Interviewer: The target is a DHHA1 domain-containing protein from a human gut metagenome, possibly just one domain of it: MLRNAFEYEIDGHKCLCLNTPYGNSRVFNDKFDEYPMVCKFSYTGLHTWRYTFYSSEKHPDSVDVSVIAKKLGGGGHRSAAGVTLSYNLFEHNS

The starting nanobody, numbered sequentially along its chain, is: DVQLQESGGGLVQAGGSLRLSCAASGSTISRYLVGWWRQAPGKEREFVARIEINGGTLLADSVKGRFTISIDSAENTLALQMNRLKPEDTAVYYCFAFRRRFYWGQGTQVTVSS

Predicted complex (target, then binder):
């Protein structure tokens, strides 16, 4: 599962990302505590993409993921939050 | 980096309309997810509207049916058309752009009187 995970940077925060529709923060196993935040994302059909952010209280630079999600029009809690967008955030179009 | 500057704020009577503009420089605004936040006195900042790179829009429930968000590619600007304004819409309105990072304008004051 995690062999398809990749690192990304969102708003200055290192983020481990995984494309899967299933699970919660447990899909990141031991890696969950090693990152200030992680992101599970998947295509949900009809040109929509669901993003779920998680953060571990054990990480010294843990992110309030609700702040990230709310900025984009989503919501949630400090340790678990989400947003739906109509495009894949992680495509390289620099 | 993109730089953002809001304009169009002011004082308006309840039921009135205003059009806010956000001029982008340093980059093409259509390369970003762009939108508006607002912050009322004594309250936390809240999401108002966004428009995505692919043209998809989202408006907060509190402004649906009254506000419209759009991009003018020729002028490299983001607009917020605000109709049927209410005193509860009184706030500083901030433009934002997102592509890996958030970029913010300095804000424009909107005051809706009874």
């Amino acid at each position: 599962m995690l062999r398809n995970a990749f690192e990304y940077e969102i708003d200055g925060h290192k983020c481990l990302c995984l494309n899967t529709p299933y699970g919660n923060s447990r899909v990141f196993n031991d890696k969950f505590d090693e990152y200030p935040m992680v992101c599970k994302f998947s295509y949900t059909g009809l040109h929509t993409w669901r993003y779920t952010f998680y953060s571990s209280e054990k990480h010294p630079d843990s992110v309030d993921v609700s702040v990230i999600a709310k900025k984009l029009g989503g919501g949630g809690h400090r340790s678990a939050a989400g947003v739906t967008l109509s495009y894949n955030l992680f495509e390289h179009n620099s | 980096d993109v730089q953002l500057q809001e304009s169009g704020g002011g004082l308006v009577q309840a039921g009135g309309s205003l059009r806010l503009s956000c001029a982008a420089s340093g980059s093409t605004i259509s390369r970003y997810l762009v939108g508006w936040w607002r912050q009322a006195p004594g309250k936390e900042r809240e999401f108002v509207a966004r428009i995505e790179i692919n043209g998809g829009t989202l408006l907060a429930d509190s402004v649906k049916g009254r506000f419209t968000i759009s991009i003018d590619s020729a002028e490299n600007t983001l607009a917020l058309q605000m109709n049927r304004l209410k005193p509860e819409d009184t706030a500083v309105y901030y433009c934002f752009a997102f592509r890996r990072r958030f970029y913010w304008g300095q804000g424009t004051q909107v005051t809706v009187s009874s």

Designer: All structures and binding outcomes here are computer predictions, not measurements.

Interviewer: The first trial changes the binder by Asn54Tyr/Phe96Leu/Phe102Val. Asn54 in CDR2 hydrogen-bonds to the target's Ser86 backbone. In CDR3, Phe96 grazes target Lys71, and Phe102 rests against Asp11, Lys71 and Leu72. What happens?

Designer: It is predicted to impair binding severely, leaving no reliable pose. Valine may be too small to replace Phe102, though any of the three could be responsible.

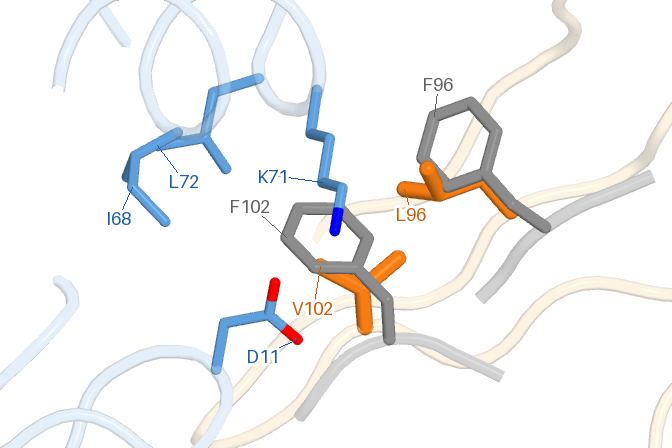
Phe96Leu/Phe102Val near target Asp11, Lys71 and Leu72, with old side chains gray, new ones orange and target residues blue. Here and below, any dashes link polar atoms that lie close in one sampled model; the text goes by what most predictions agree on, which may be fewer bonds.

Interviewer: And Arg31Tyr/Asn54Thr/Gly56Asp? Arg31 in CDR1 skims target Ser94, while in CDR2 Asn54 bonds to Ser86 and Gly56 brushes it.

Designer: This scores above the start and becomes the current lead. Thr54 and Asp56 both sit against target Ser86, with Asp56 hydrogen-bonding to it, while Tyr31 finds no lasting contact. Small polar side chains may suit that loop serine, but the credit can't be divided here.

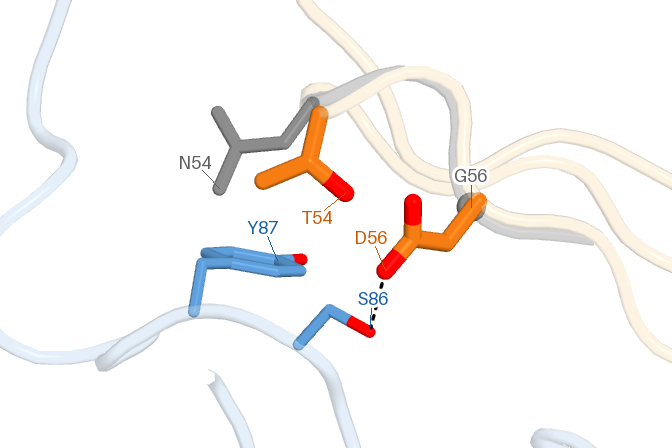
Asn54Thr/Gly56Asp beside target Ser86 and Tyr87.

Interviewer: Leu33 in CDR1 lies against the target's Leu72 and Leu85. What does Leu33Tyr do?

Designer: It scores far below the current lead, and the complex becomes uncertain. A bulky ring with a hydroxyl probably fits poorly against those two leucines.

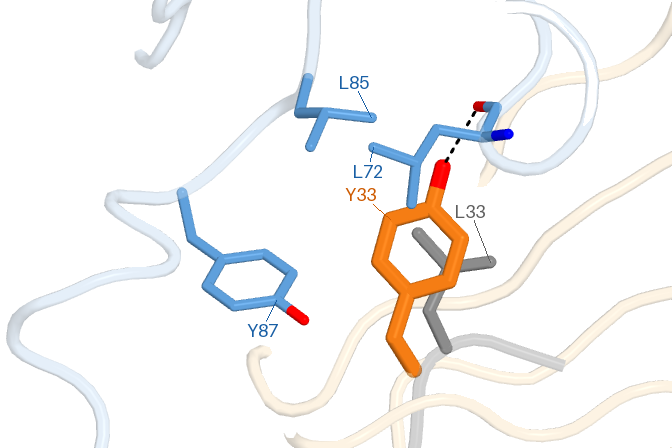
Leu33Tyr with target Leu72, Leu85 and Tyr87.

Interviewer: Next is Leu58Val/Arg101Ile/Phe102Tyr. Leu58 in CDR2 covers target Gly73, Arg101 in CDR3 grazes Asp11, and Phe102 meets Asp11, Lys71 and Leu72.

Designer: Predicted binding drops sharply, with no dependable placement. Phe102 has the most extensive contacts of the three and may not tolerate an added hydroxyl, but that change isn't isolated.

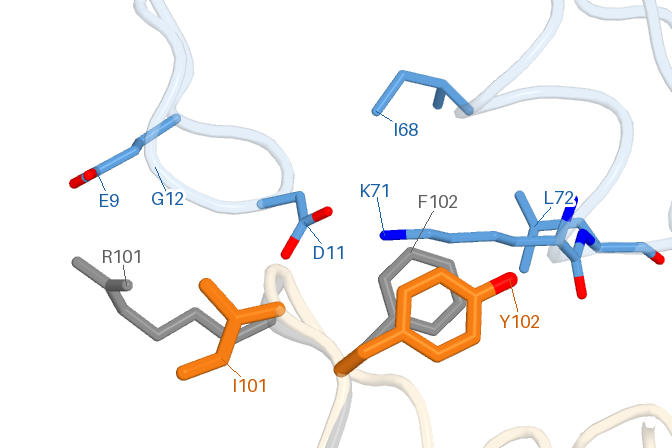
Arg101Ile/Phe102Tyr, laid onto the earlier pose, near target Asp11, Lys71 and Leu72.

Interviewer: What about Glu52Met/Asp56Ser/Arg100Tyr? Glu52 in CDR2 runs along target Leu85, Ser86 and Tyr87 and, like Asp56, hydrogen-bonds to Ser86. Arg100 in CDR3 leans on Tyr8 and pairs backbones with Asp11.

Designer: The set is predicted to impair binding greatly, and no convincing pose remains. Methionine cannot reproduce glutamate's hydrogen bonds, which is one plausible cause.

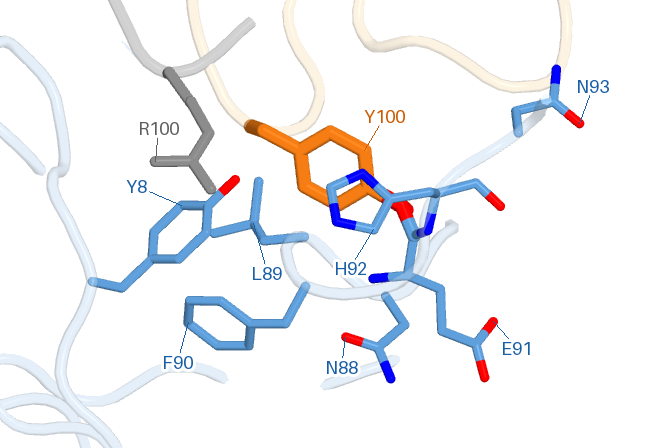
Arg100Tyr near target Tyr8, His92 and Asn93.

Interviewer: Glu52Asp/Ile53Ser/Thr54Asp falls entirely within CDR2. Glu52 bonds to target Ser86, Ile53 rests on Tyr87, and Thr54 touches Ser86.

Designer: That lands far below the current lead, without a trustworthy complex. It shortens one side chain, removes a hydrophobic partner for target Tyr87 and crowds negative charge near binder Asp56, any of which could hurt.

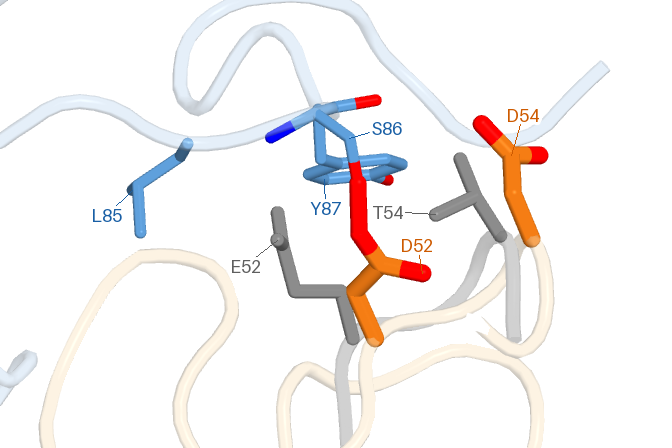
Glu52Asp/Thr54Asp by target Leu85, Ser86 and Tyr87.

Interviewer: How does Arg50Phe/Arg101His fare? Arg50 in CDR2 hydrogen-bonds to the backbones of target Leu72 and Thr84, and Arg101 just reaches Asp11.

Designer: Very poorly: predicted binding falls steeply and the pose is unresolved. Arginine can donate hydrogen bonds to backbone carbonyls and phenylalanine cannot, so position 50 is the likelier cause.

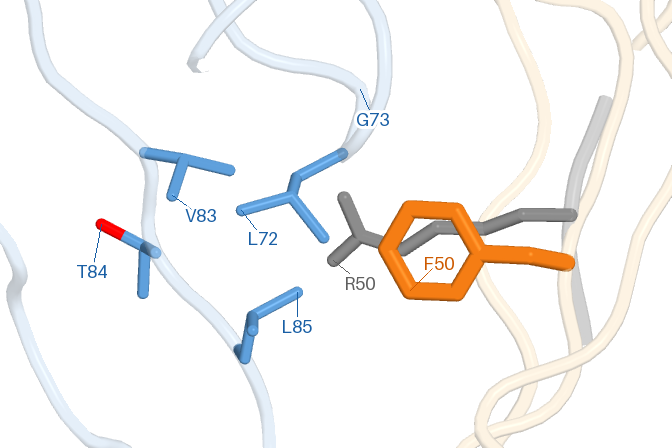
Arg50Phe with target Leu72, Thr84 and Leu85.

Interviewer: Then comes Ile53Pro/Arg101Lys. Ile53 sits on target Tyr87, and Arg101 has its faint contact with Asp11.

Designer: The pair is predicted to improve binding and becomes the current lead. Pro53 and Lys101 keep those contacts, and binder Phe102 gains a backbone hydrogen bond to Asp11. Proline often stacks well on aromatic rings and may stiffen CDR2, although either change could supply the gain.

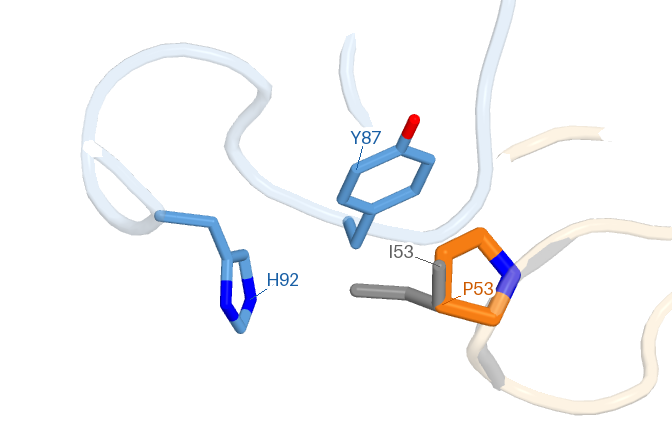
Ile53Pro near target Tyr87 and His92.

Interviewer: Arg99 in CDR3 hydrogen-bonds to the backbone of target His92. What follows from Arg99Thr?

Designer: It scores about level with the current lead and isn't kept. Thr99 only skims target Tyr8 and Leu89, while binder Tyr31 and Pro53 pick up contacts with His92, perhaps offsetting the lost bond.

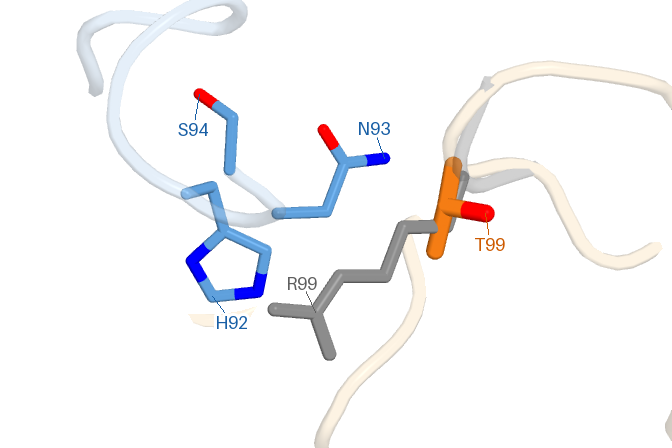
Arg99Thr beside target His92, Asn93 and Ser94.

Interviewer: Consider Thr54Asn/Arg100His/Phe102Asn. Thr54 now bonds to target Ser86, Arg100 engages Tyr8, Asp11 and Asn93, and Phe102 contacts Asp11, Lys71 and Leu72.

Designer: This is predicted to impair binding badly, with no credible pose. Asn54 was present at the start, so suspicion falls on CDR3, where a short polar asparagine would give up the ring's hydrophobic packing.

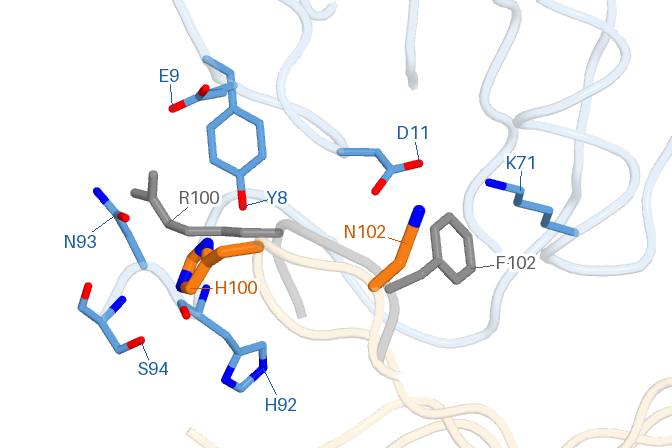
Arg100His/Phe102Asn, laid onto the earlier pose, near target Tyr8, Asp11 and Lys71.

Interviewer: And Glu52Asp/Pro53Ile/Asp56Glu? Glu52 spans target Leu85 to Tyr87 and bonds to Ser86, Pro53 lies on Tyr87, and Asp56 touches Ser86.

Designer: It scores far below the current lead. Ile53 and Glu56 keep the same partners, and Asp52 still hydrogen-bonds to Ser86, but it no longer packs against Leu85 or Ser86. Glutamate's extra length may matter, as may the loss of proline.

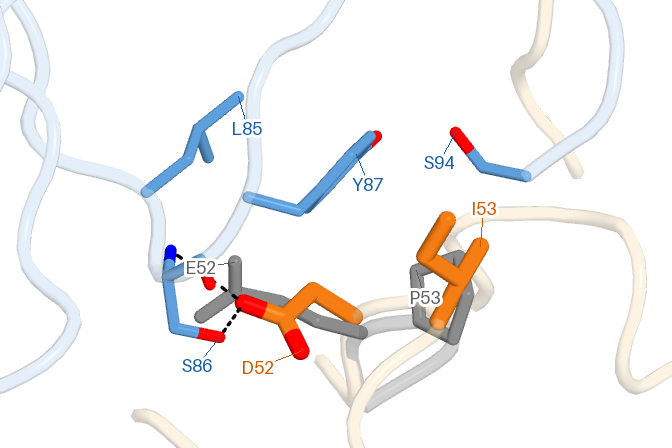
Glu52Asp/Pro53Ile with target Leu85, Ser86 and Tyr87.

Interviewer: In CDR3, Phe98 nestles against target Ile10, Leu72 and Leu89, and Lys101 brushes Asp11. What does Phe98Arg/Lys101Asn give?

Designer: A large predicted loss, and no settled pose. Pushing a charge into that hydrophobic cluster is the probable cost, though the change at 101 may contribute.

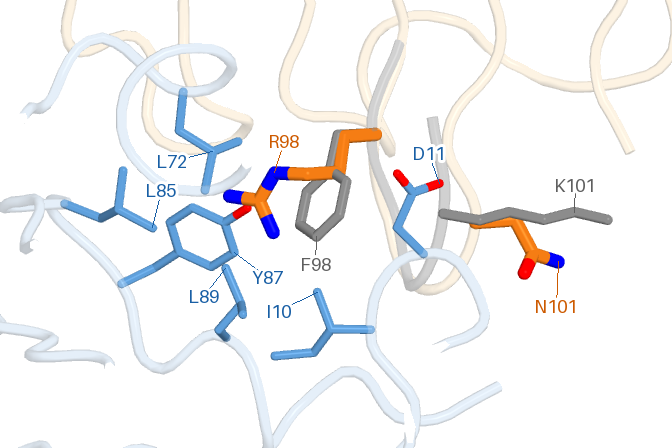
Phe98Arg/Lys101Asn, laid onto the earlier pose, near target Ile10, Asp11, Leu72 and Leu89.

Interviewer: What about Leu58Ala, where the leucine covers target Gly73?

Designer: It is predicted to improve binding, making this the current lead. Ala58 has no persistent target contact. Binder Arg50 now packs against Leu85, while Glu52 loses one hydrogen bond to Ser86 and Thr54 lets go of that residue. The contacts don't clearly explain the gain.

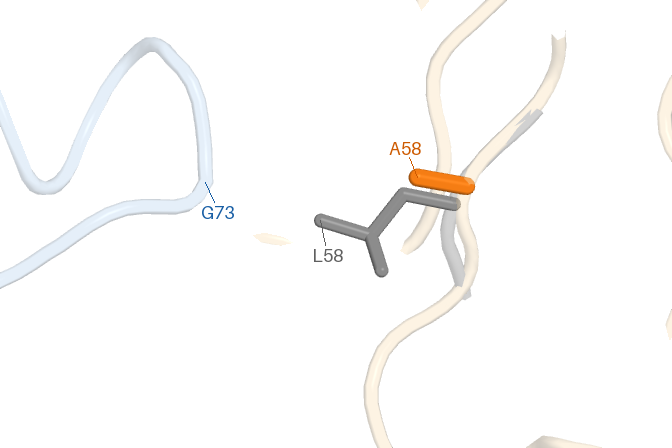
Leu58Ala near target Gly73.

Interviewer: Next is Glu52Ile/Arg100Lys. Glu52 still lines target Leu85 to Tyr87 and bonds to the Ser86 backbone, while Arg100 contacts Tyr8 and Asp11.

Designer: The variant scores far below the current lead and cannot be placed reliably. Isoleucine forfeits the side-chain hydrogen bond, and lysine lacks arginine's flat end for lying against a tyrosine. Either might account for it.

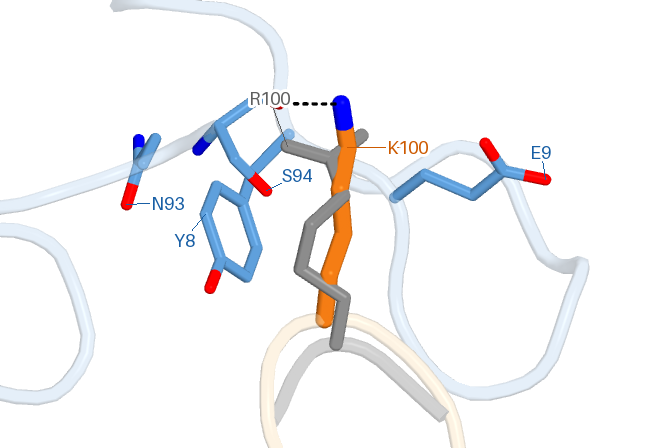
Arg100Lys near target Tyr8, Glu9 and Asn93.

Interviewer: How about Glu52Gln/Arg99Asn? Glu52 has those same contacts, and Arg99 now only grazes target His92.

Designer: It is predicted to impair binding heavily. Gln52 keeps glutamate's contacts and adds a bond to Ser86, while Asn99 skims the target's tail. Some contacts appear elsewhere, but binder Phe47 loses Leu72, and Arg50 loses Thr84 and Leu85. Perhaps Glu52's charge helps position Arg50, though the two changes can't be separated.

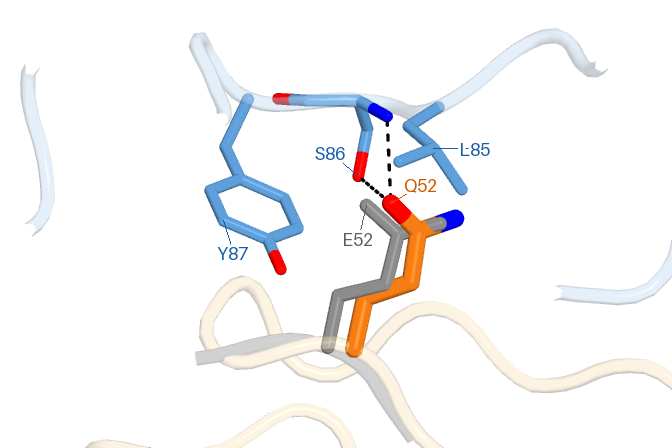
Glu52Gln along target Leu85, Ser86 and Tyr87.

Interviewer: Pro53 rests on target Tyr87. What happens with Pro53Ser?

Designer: Predicted binding falls a long way, and the pose becomes doubtful. Both isoleucine and proline supported a bound pose here, suggesting that Tyr87 needs a nonpolar partner.

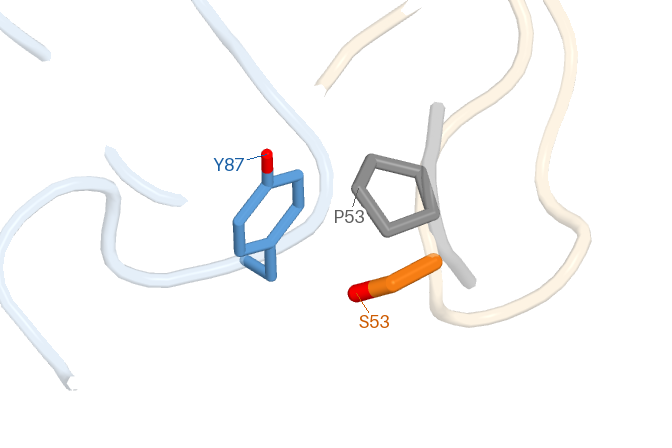
Pro53Ser beside target Tyr87.

Interviewer: And Phe98Tyr, at the ring that meets target Ile10, Leu72 and Leu89?

Designer: That scores far below the current lead. Tyr98 keeps both leucines but loses Ile10, and new contacts from binder Thr54 and Arg99 don't compensate. This hydrophobic patch seems to reject even a hydroxyl.

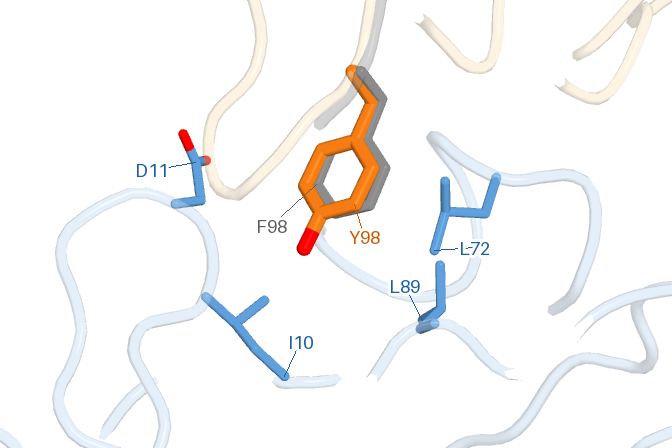
Phe98Tyr with target Ile10, Leu72 and Leu89.

Interviewer: Tyr31Arg restores the starting residue in CDR1, where Tyr31 has no consistent target contact. What is the result?

Designer: It is predicted to impair binding, though less drastically. Arg31 grazes target His92, and binder Pro53 gains contact with it. Tyrosine therefore appears to help, for reasons the contacts don't reveal.

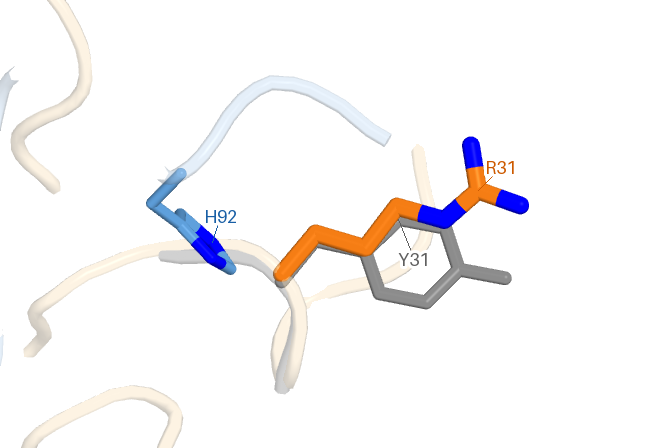
Tyr31Arg near target His92.

Interviewer: Which design is best overall?

Designer: The one carrying Arg31Tyr/Ile53Pro/Asn54Thr/Gly56Asp/Leu58Ala/Arg101Lys, which scores far above the start and has a confidently predicted interface: DVQLQESGGGLVQAGGSLRLSCAASGSTISYYLVGWWRQAPGKEREFVARIEPTGDTALADSVKGRFTISIDSAENTLALQMNRLKPEDTAVYYCFAFRRKFYWGQGTQVTVSS

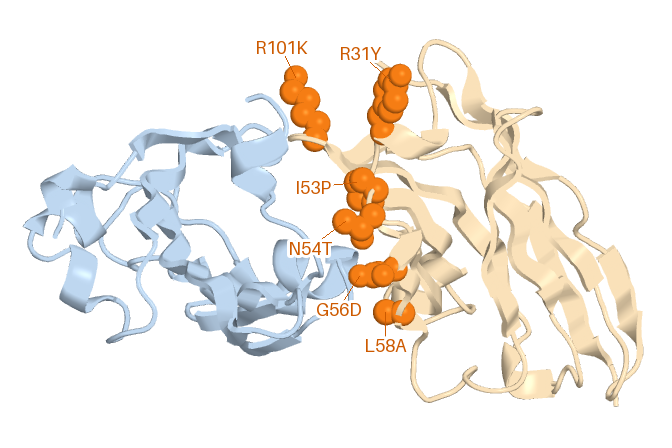
The final complex, with the target pale blue, the binder pale orange and side chains differing from the start as orange spheres.

Interviewer: What does this target want from a binder?

Designer: The predictions favor well-fitted hydrophobic side chains around the target's Leu72: binder Leu33, which also meets Leu85 and Tyr87, Phe98 against Ile10 and Leu89, and Phe102 beside Lys71. Framework Trp37 and Phe47 add contacts from Lys71 to Gly73. They also favor a nonpolar residue at 53, such as proline, on target Tyr87, along with a small alanine at 58 and tyrosine at 31.

The polar anchors are binder Arg50 on the Leu72 and Thr84 backbones, Glu52 and Asp56 at Ser86, and the backbones of Arg100 and Phe102 at Asp11. Every variant replacing Arg50, Glu52, Arg100 or Phe102 scores far lower, though always with other changes alongside. The clearest things to avoid, each predicted to be costly on its own, are tyrosine at 33 or 98 and serine at 53.